User: A phenylalanine on one of the target's loops offers a large aromatic surface to a binder. The target is a DUF1877 domain-containing protein from Siphonobacter, possibly just one domain of it, and the binder is a 72-residue minibinder.

Target sequence: MSLGLWFLRVSEHRLRQYQINEKLGEENLLKSDLDEPNEHLPEESRTDVDKAWEGIIYLLTGKPLSEAFSNPLTVHICGKHSLDVPLEYAMVSPRFLTAADVKESLGILNLLTDDVLRSRFNAEEMNALDIYPGYWEEIEADYVLNAFQHLKEFYAKAAEQNQAVIMYLS

Starting design: ESKREKFLRYIKKALEEAKKAEEENGKKDSDEDDDDFLEFVQYHILFKAVFKFFNANGLDDDNISAFLKFLQ

The two are predicted to dock like this:
């Protein structure tokens, strides 16, 4: 059992449809939550960073999400805006970045080099701070940094297509 | 320690963390977006505790029963 952070890149038009028509947004996100191919969106429009997402937040801010949510860097992972989608299987409203936000966030995230972020990885501190999923070891620095690079590549694809990104816990 | 007592220990830690986050949000003039993000954070704190309990203790009938009794 794991808690993942999922990302869905969509056109600005589709984002507006989710905002206006809560049922359409719920149906698409629900299909993703059940780990089924989303019949209305290409499979490459959705990705996750598995269990690495709070580790990424820790590398960016030095804090767990419970303390990092006030740090301006955190919104580039968790989203700047809330999407009001009442999902039966999701207890948390998804969040989003507009197409303009995605471009800004990618630019900011790219200012942090791989070497700088790798130097911040500290398994002992991450376990002491209860960074999800726990049981961190130094070899897992690659796991978190690869997940972060994967997410930036996903944002880059969204930026190229002038897309927004929706993120949700699952 | 019973399964229920173990589960409640995970939840108690999570509720303390959720309260700390709520107090930090209350120290500033929050708007609707700040309150929505606090909600996201608080659900994350609770889900993390639940998932850690099940990952450490398994999804057997005793552990599921402890979780369900808490929801009552």
């Amino acid at each position: 059992m794991s808690l993942g952070l999922w990302f869905l890149r969509v056109s600005e038009h589709r984002l507006r449809q989710y905002q206006i028509n809560e049922k359409l947004g719920e149906e698409n996100l629900l299909k993703s939550d059940l780990d089924e191919p989303n019949e209305h969106l290409p499979e490459e429009s959705r990705t996750d960073v598995d269990k690495a997402w709070e580790g990424i937040i820790y590398l960016l801010t030095g804090k767990p999400l419970s303390e990092a949510f006030s740090n301006p860097l955190t919104v580039h992972i968790c989203g700047k805006h809330s999407l009001d989608v009442p999902l039966e299987y999701a207890m948390v409203s998804p969040r989003f970045l507009t197409a303009a936000d995605v471009k800004e966030s990618l630019g900011i995230l790219n200012l942090l080099t791989d070497d700088v972020l790798r130097s911040r990885f500290n398994a002992e501190e991450m376990n002491a701070l209860d960074i999800y999923p726990g049981y961190w070891e130094e070899i897992e620095a690659d796991y978190v940094l690869n997940a972060f690079q994967h997410l930036k590549e996903f944002y880059a694809k969204a930026a190229e297509q002038n897309q927004a990104v929706i993120m949700y816990l699952s | 320690e019973s399964k229920r007592e173990k589960f409640l220990r995970y939840i108690k830690k999570a509720l303390e963390e959720a309260k700390k986050a709520e107090e930090e949000n209350g120290k500033k003039d929050s708007d609707e977006d700040d309150d929505d993000f606090l909600e996201f954070v608080q659900y994350h704190i609770l889900f993390k505790a639940v998932f850690k309990f099940f990952n450490a203790n398994g999804l057997d009938d005793d552990n599921i029963s402890a979780f369900l009794k808490f929801l009552q």

How do they fit together?

Advisor: Both the complexes and the binding outcomes described here are computed, not measured. That phenylalanine is the target's F69, and the binder's first and second helices both rest against it. The second helix supplies most of the interface, running from the target's S82 and R95, across nonpolar residues such as L65 and C78, to the acidic E54 and D130 and the N-terminus.

User: What does V to T at position 41, in the binder's second helix, do?

Advisor: Predicted binding is far weaker. V41 lies against the target's L65 and F69, and threonine keeps its branched shape while replacing a methyl with a hydroxyl. The variant has no reliable pose, so contacts cannot show why this particular design tolerates it so poorly. The starting design remains the working design.

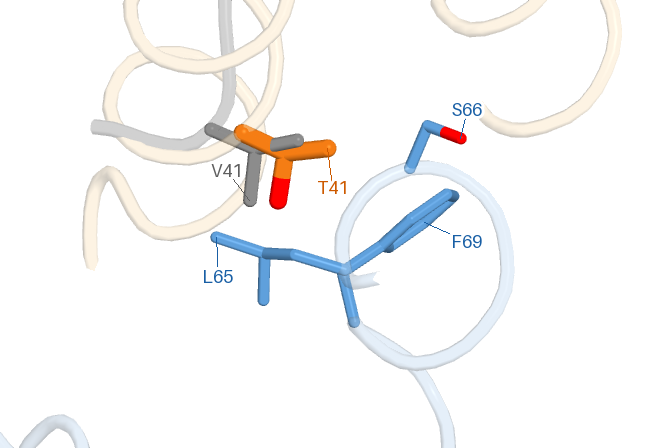
V to T at binder position 41 near the target's L65, S66 and F69, with the old side chain gray, the new one orange and target residues blue. Throughout, dashed lines are the polar contacts of just the one model drawn; the text follows the consensus of the predictions, so the two can differ.

User: And K to L at position 52, further along that helix?

Advisor: It ranks lower and is dropped. K52 forms a salt bridge with the target's D130, which uncharged leucine cannot do. The variant's placement is uncertain, but losing that charge pairing is a plausible cause.

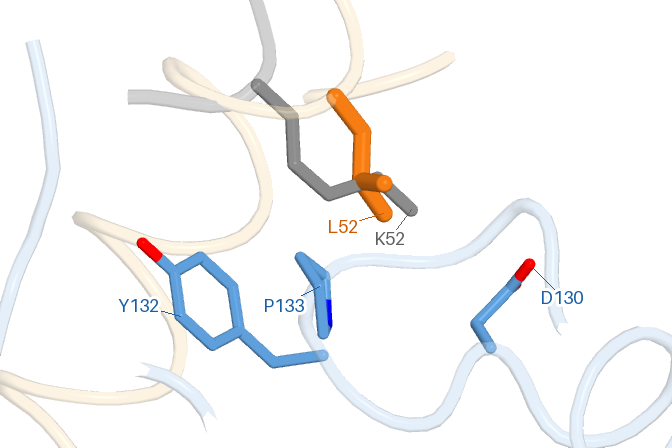
K to L at binder position 52, with the target's D130, Y132 and P133.

User: What about N to I at position 55?

Advisor: That substitution is predicted to be neutral. N55 hydrogen bonds to the backbone of the target's M1, whereas isoleucine leans on the target's Y135. A polar contact is traded for a nonpolar one, with some rearrangement nearby and no evident net gain, so N55 stays.

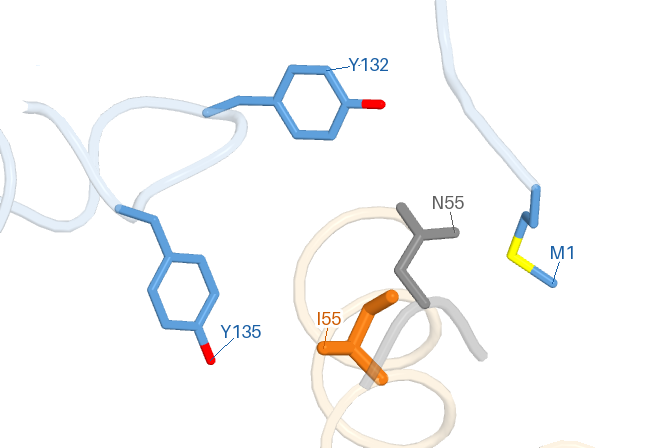
N to I at binder position 55, with the target's M1, Y132 and Y135.

User: How does A to V at position 21, in the first helix, fare together with D to S at position 36, in the second?

Advisor: The pair comes out ahead in the prediction and becomes the working design. A21 touches the target's F69, and the larger valine reaches S66 as well. D36 only rests against the target's S82, while serine hydrogen bonds to both S82 and R95. The binder's D33 also gains hydrogen bonds to the target's H81 and the S82 backbone. Fuller packing and a better polar fit could each help, but neither substitution appears alone, so the credit cannot be assigned.

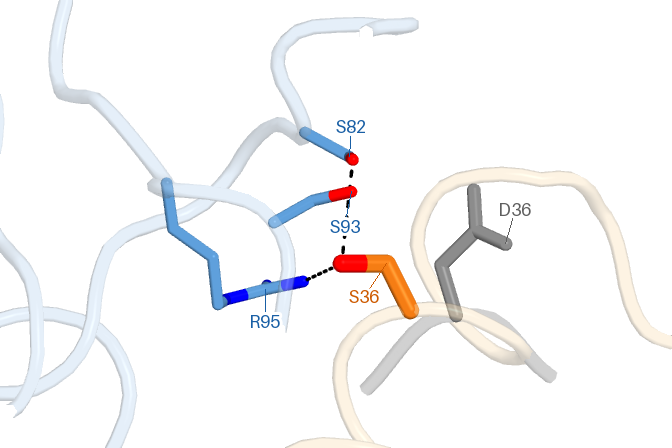
D to S at binder position 36, with the target's S82, S93 and R95.

User: What happens with K to L at position 48?

Advisor: It is computed to be strongly unfavorable, so lysine stays. K48 makes a salt bridge with the target's E54, hydrogen bonds to the D130 backbone and lies along Y132. Leucine could offer the ring some nonpolar surface, but it has no amino group for the polar partners. That probably explains why no dependable complex emerges.

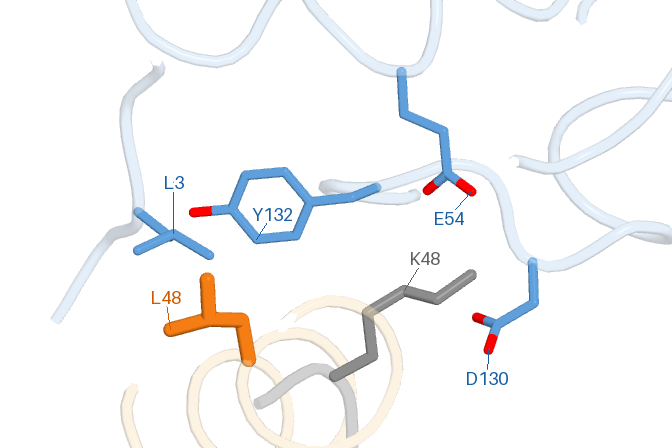
K to L at binder position 48, with the variant laid onto the earlier design's pose beside the target's L3, E54, D130 and Y132.

User: And F to L at its neighbor, position 47?

Advisor: Predicted binding is weaker. In the working design, F47 spans the target's M1, S2, L3 and Y132, but leucine keeps only L3. The binder's F51 picks up S2 and L3 while losing P133. A smaller side chain seems unable to bridge the target's N-terminus and Y132, and phenylalanine is retained.

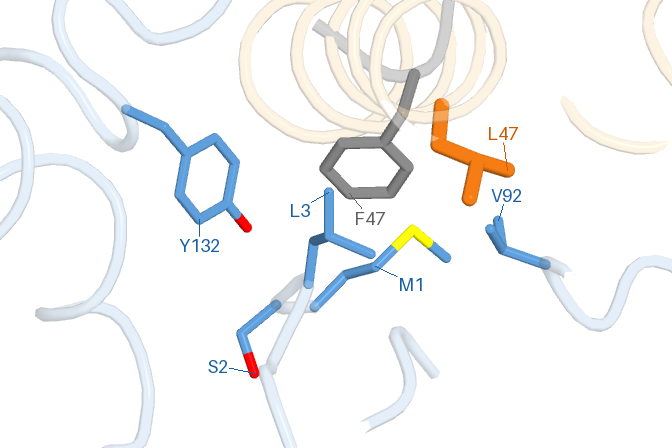
F to L at binder position 47, with the target's M1, S2, L3, V92 and Y132.

User: Suppose V to W at position 21 is combined with D to S at position 33?

Advisor: This variant ranks far lower and is set aside, with no trustworthy pose. Tryptophan may be too bulky for valine's place against the target's S66 and F69. Serine is shorter than aspartate and uncharged, so it may miss the hydrogen bonds to the target's H81 and S82. Either or both could be responsible.

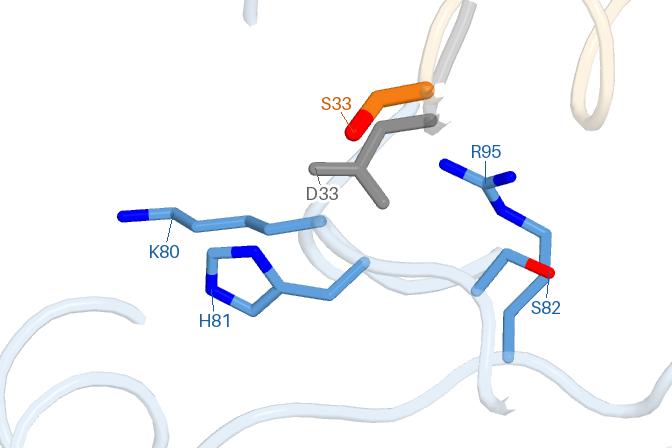
D to S at binder position 33, with the target's K80, H81, S82 and R95.

User: What about F to G at position 37 along with F to L at position 47?

Advisor: The combination falls far behind in the prediction and is discarded. F37 nestles among the target's F69, T74, C78 and R95. Glycine removes that ring and also tends to destabilize helices. No clear pose remains to inspect, but leucine at 47 costs less on its own, which suggests that the glycine adds to the damage.

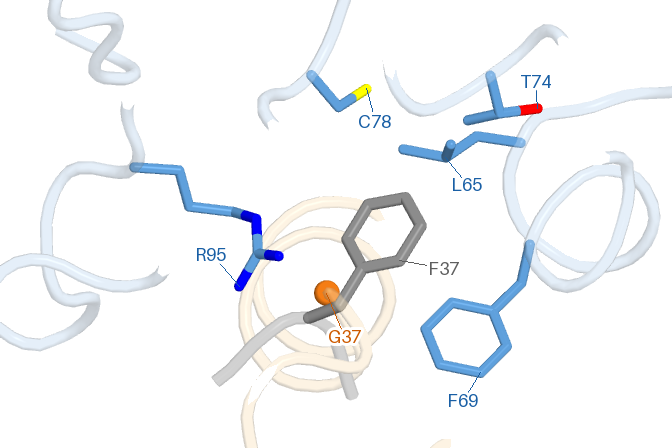
F to G at binder position 37, with the target's L65, F69, T74, C78 and R95.

User: How does F to Y at position 40 compare?

Advisor: It is predicted to be strongly deleterious. F40 sits in a largely nonpolar pocket formed by the target's L5, L65, C78, R95 and L169. Tyrosine adds only a hydroxyl, but that group needs room and a hydrogen-bond partner, and the pocket may offer neither. The variant's pose is too uncertain to confirm this. F40 stays.

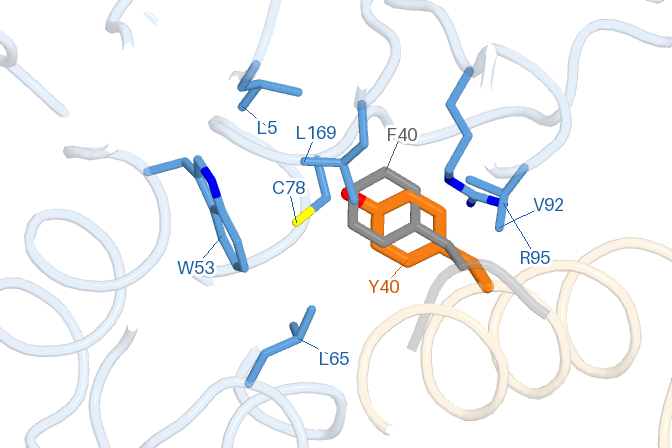
F to Y at binder position 40, with the target's L5, W53, L65, C78, V92, R95 and L169.

User: And F to V at position 47?

Advisor: Valine ranks lower and is not kept. Like leucine, it holds on to the target's L3 but gives up M1, S2 and Y132, and the binder's F51 shifts in the same way. The agreement suggests that nonpolar character is not enough here without the ring's reach.

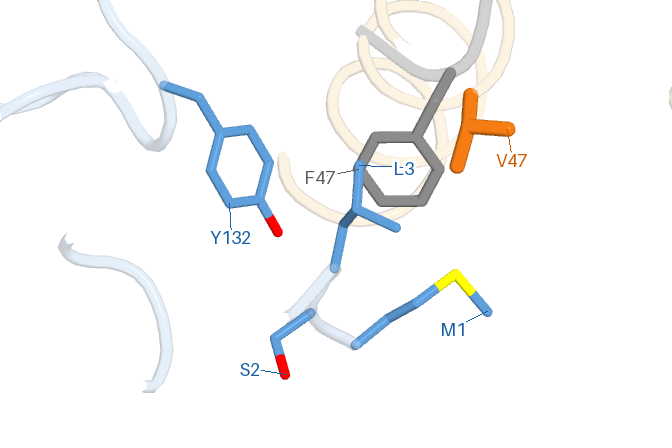
F to V at binder position 47, with the target's M1, S2, L3 and Y132.

User: What of E to N at position 17, in the first helix, with F to W at position 47?

Advisor: Predicted binding is much weaker, and the working design stands. E17 hydrogen bonds to the target's S66, which the shorter asparagine may not reach. Tryptophan could crowd the space F47 fills between the target's N-terminus and Y132. With two substitutions and no credible pose, the loss cannot be pinned on either.

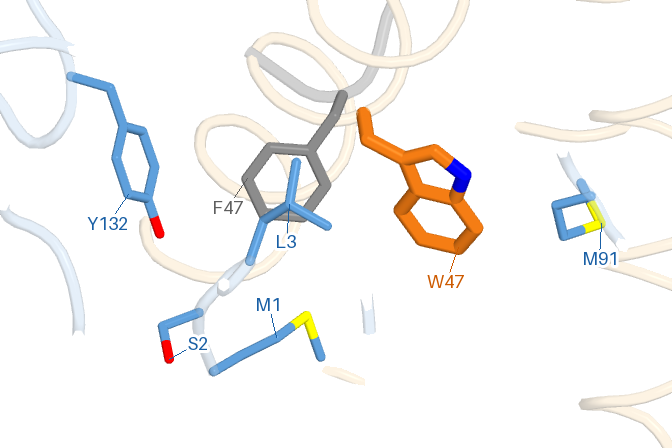
F to W at binder position 47, with the target's M1, S2, L3, M91 and Y132.

User: How about F to H at position 51?

Advisor: The substitution is computed to be favorable and joins the working design. Histidine lies against the target's Y132 and P133, just as phenylalanine does. Around it, the binder's H44 gains contact with Y132 and K48 packs against D130, while F47 and F54 lose contacts with the target's N-terminus. A smaller, more polar ring may let the helix settle toward the target's D130 loop.

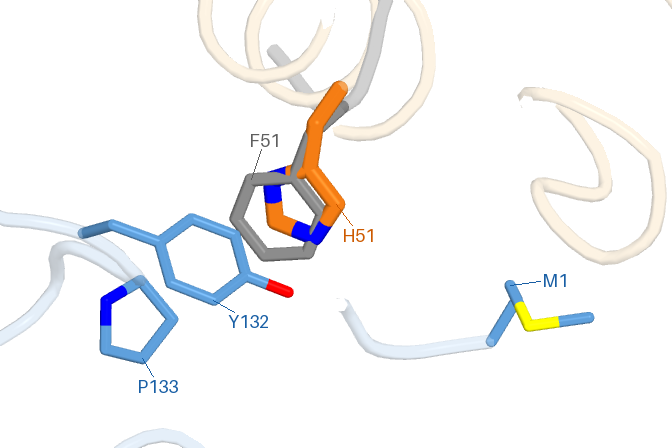
F to H at binder position 51, with the target's M1, Y132 and P133.

User: And H to R at that same position?

Advisor: It ranks about level, so histidine stays. Arginine preserves the packing on the target's Y132 and P133 and adds a hydrogen bond to the P133 backbone. The binder's K48 gains a salt bridge with D130 but loses its packing there, and F40 loses contact with the target's R95. These changes may cancel, and the position appears comfortable with either polar side chain.

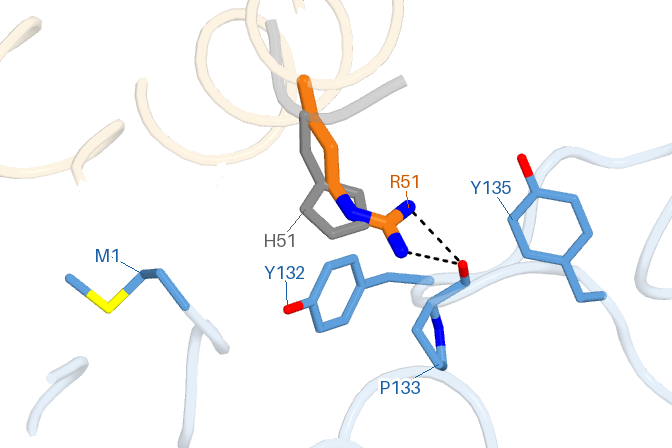
H to R at binder position 51, with the target's M1, Y132, P133 and Y135.

User: What does D to E at position 33 do?

Advisor: The prediction is essentially unchanged, and aspartate is retained. D33 hydrogen bonds to the target's H81, S82 and R95, while the longer glutamate makes no lasting contact. However, the binder's D34 now forms a salt bridge with R95, and its E32 no longer sits near the like-charged D84 of the target. This acidic stretch seems to have more than one workable arrangement.

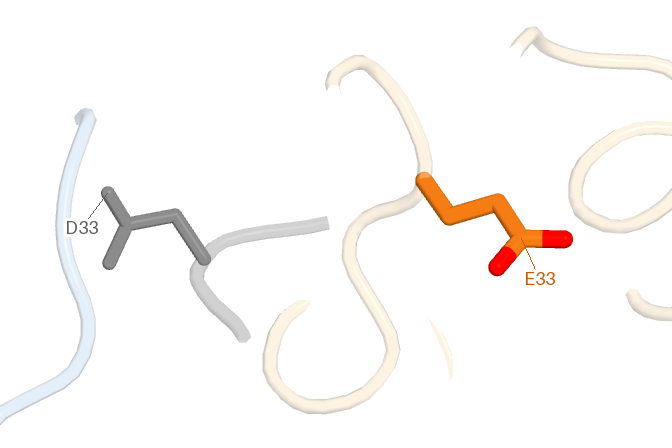
D to E at binder position 33, with the old binder laid onto the new pose and no target residue close enough to draw.

User: What about V to T at position 41 in the present working design?

Advisor: Here predicted binding is stronger, and T41 is carried forward. Threonine packs against the target's L65 and F69 as valine does. In the first helix, the binder's K13 gains a salt bridge with the target's D130, while E17 lets go of S66. The same substitution ranks far lower in the starting design, which lacks V21, S36 and H51. Its effect apparently depends on that background, though the local contacts do not explain the reversal.

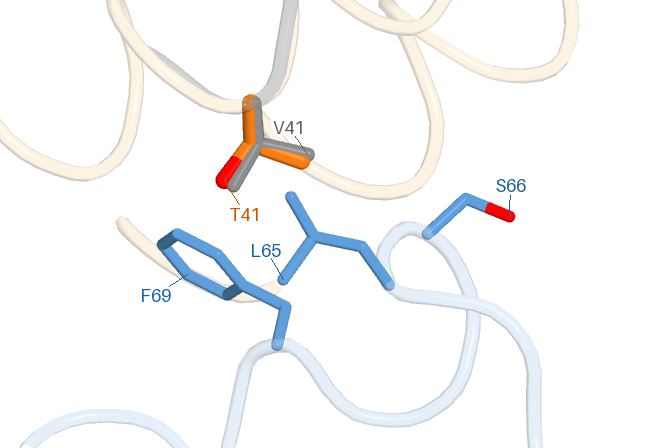
V to T at binder position 41, with the target's L65, S66 and F69.

User: And S to W at position 36?

Advisor: The variant comes out far behind in the prediction, so serine remains. S36 fits against the target's S82 and hydrogen bonds to it and to R95. Tryptophan probably cannot fit this small polar space or reproduce those bonds, and the model finds no convincing placement.

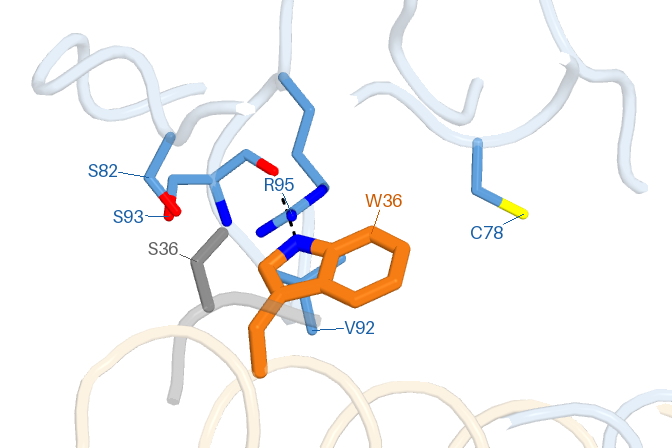
S to W at binder position 36, with the target's C78, S82, V92, S93 and R95.

User: How does V to L at position 21 fare?

Advisor: It is predicted to be deleterious, and valine is kept. V21 sits against the target's S66 and F69, which leucine only grazes despite being larger. The binder's E24 also loses the target's F69 and S70, and the salt bridge from K13 to the target's D130 disappears. Leucine's shape may shift the first helix out of position.

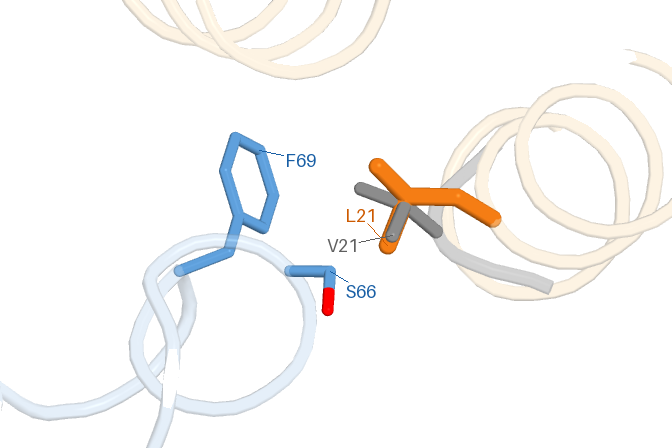
V to L at binder position 21, with the target's S66 and F69.

User: What about F to H at position 37?

Advisor: It ranks far lower and is not adopted. F37 is surrounded by the target's L65, F69, T74, C78 and R95. Histidine keeps a ring, but a smaller, polar one, and no well-defined pose results. Together with the glycine variant, this suggests that the site needs a large nonpolar surface.

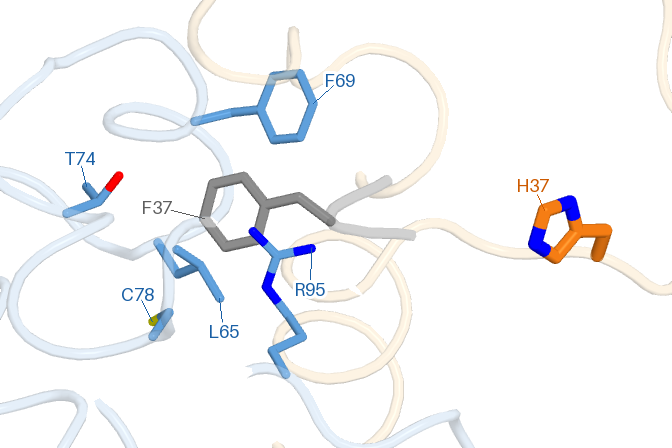
F to H at binder position 37, with the variant laid onto the earlier design's pose beside the target's L65, F69, T74, C78 and R95.

User: Which design is best overall?

Advisor: The one carrying A to V at position 21, D to S at position 36, V to T at position 41 and F to H at position 51. Its predicted binding is far stronger than the starting design's, and its interface is modeled with confidence.

Final design: ESKREKFLRYIKKALEEAKKVEEENGKKDSDEDDDSFLEFTQYHILFKAVHKFFNANGLDDDNISAFLKFLQ

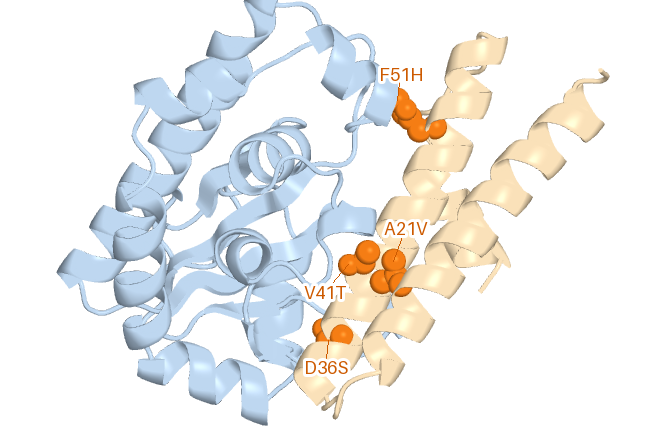
The whole final complex, with the target pale blue, the binder pale orange and the side chains that differ from the start as orange spheres.

User: So what does this target want from a binder?

Advisor: The predictions favor a helix anchored by phenylalanines: F37 beside the target's F69 and C78, F40 in the pocket by L5 and L169, and F47 between L3 and Y132. They also favor lysines at binder positions 48 and 52, facing the target's E54 and D130.

Around that core, the preferred design has a compact valine at 21 against the target's F69 and a small serine at 36 by S82 and R95, although these are supported as a pair. Binder position 51 suits histidine or arginine against the target's Y132 and P133. Positions 33 and 55 tolerate some change, and threonine at 41 is favored only in the later background.

The predictions argue against more polar rings at 37 and 40, smaller aliphatic side chains at 47, leucine in place of either lysine, and extra bulk at 21 or 36.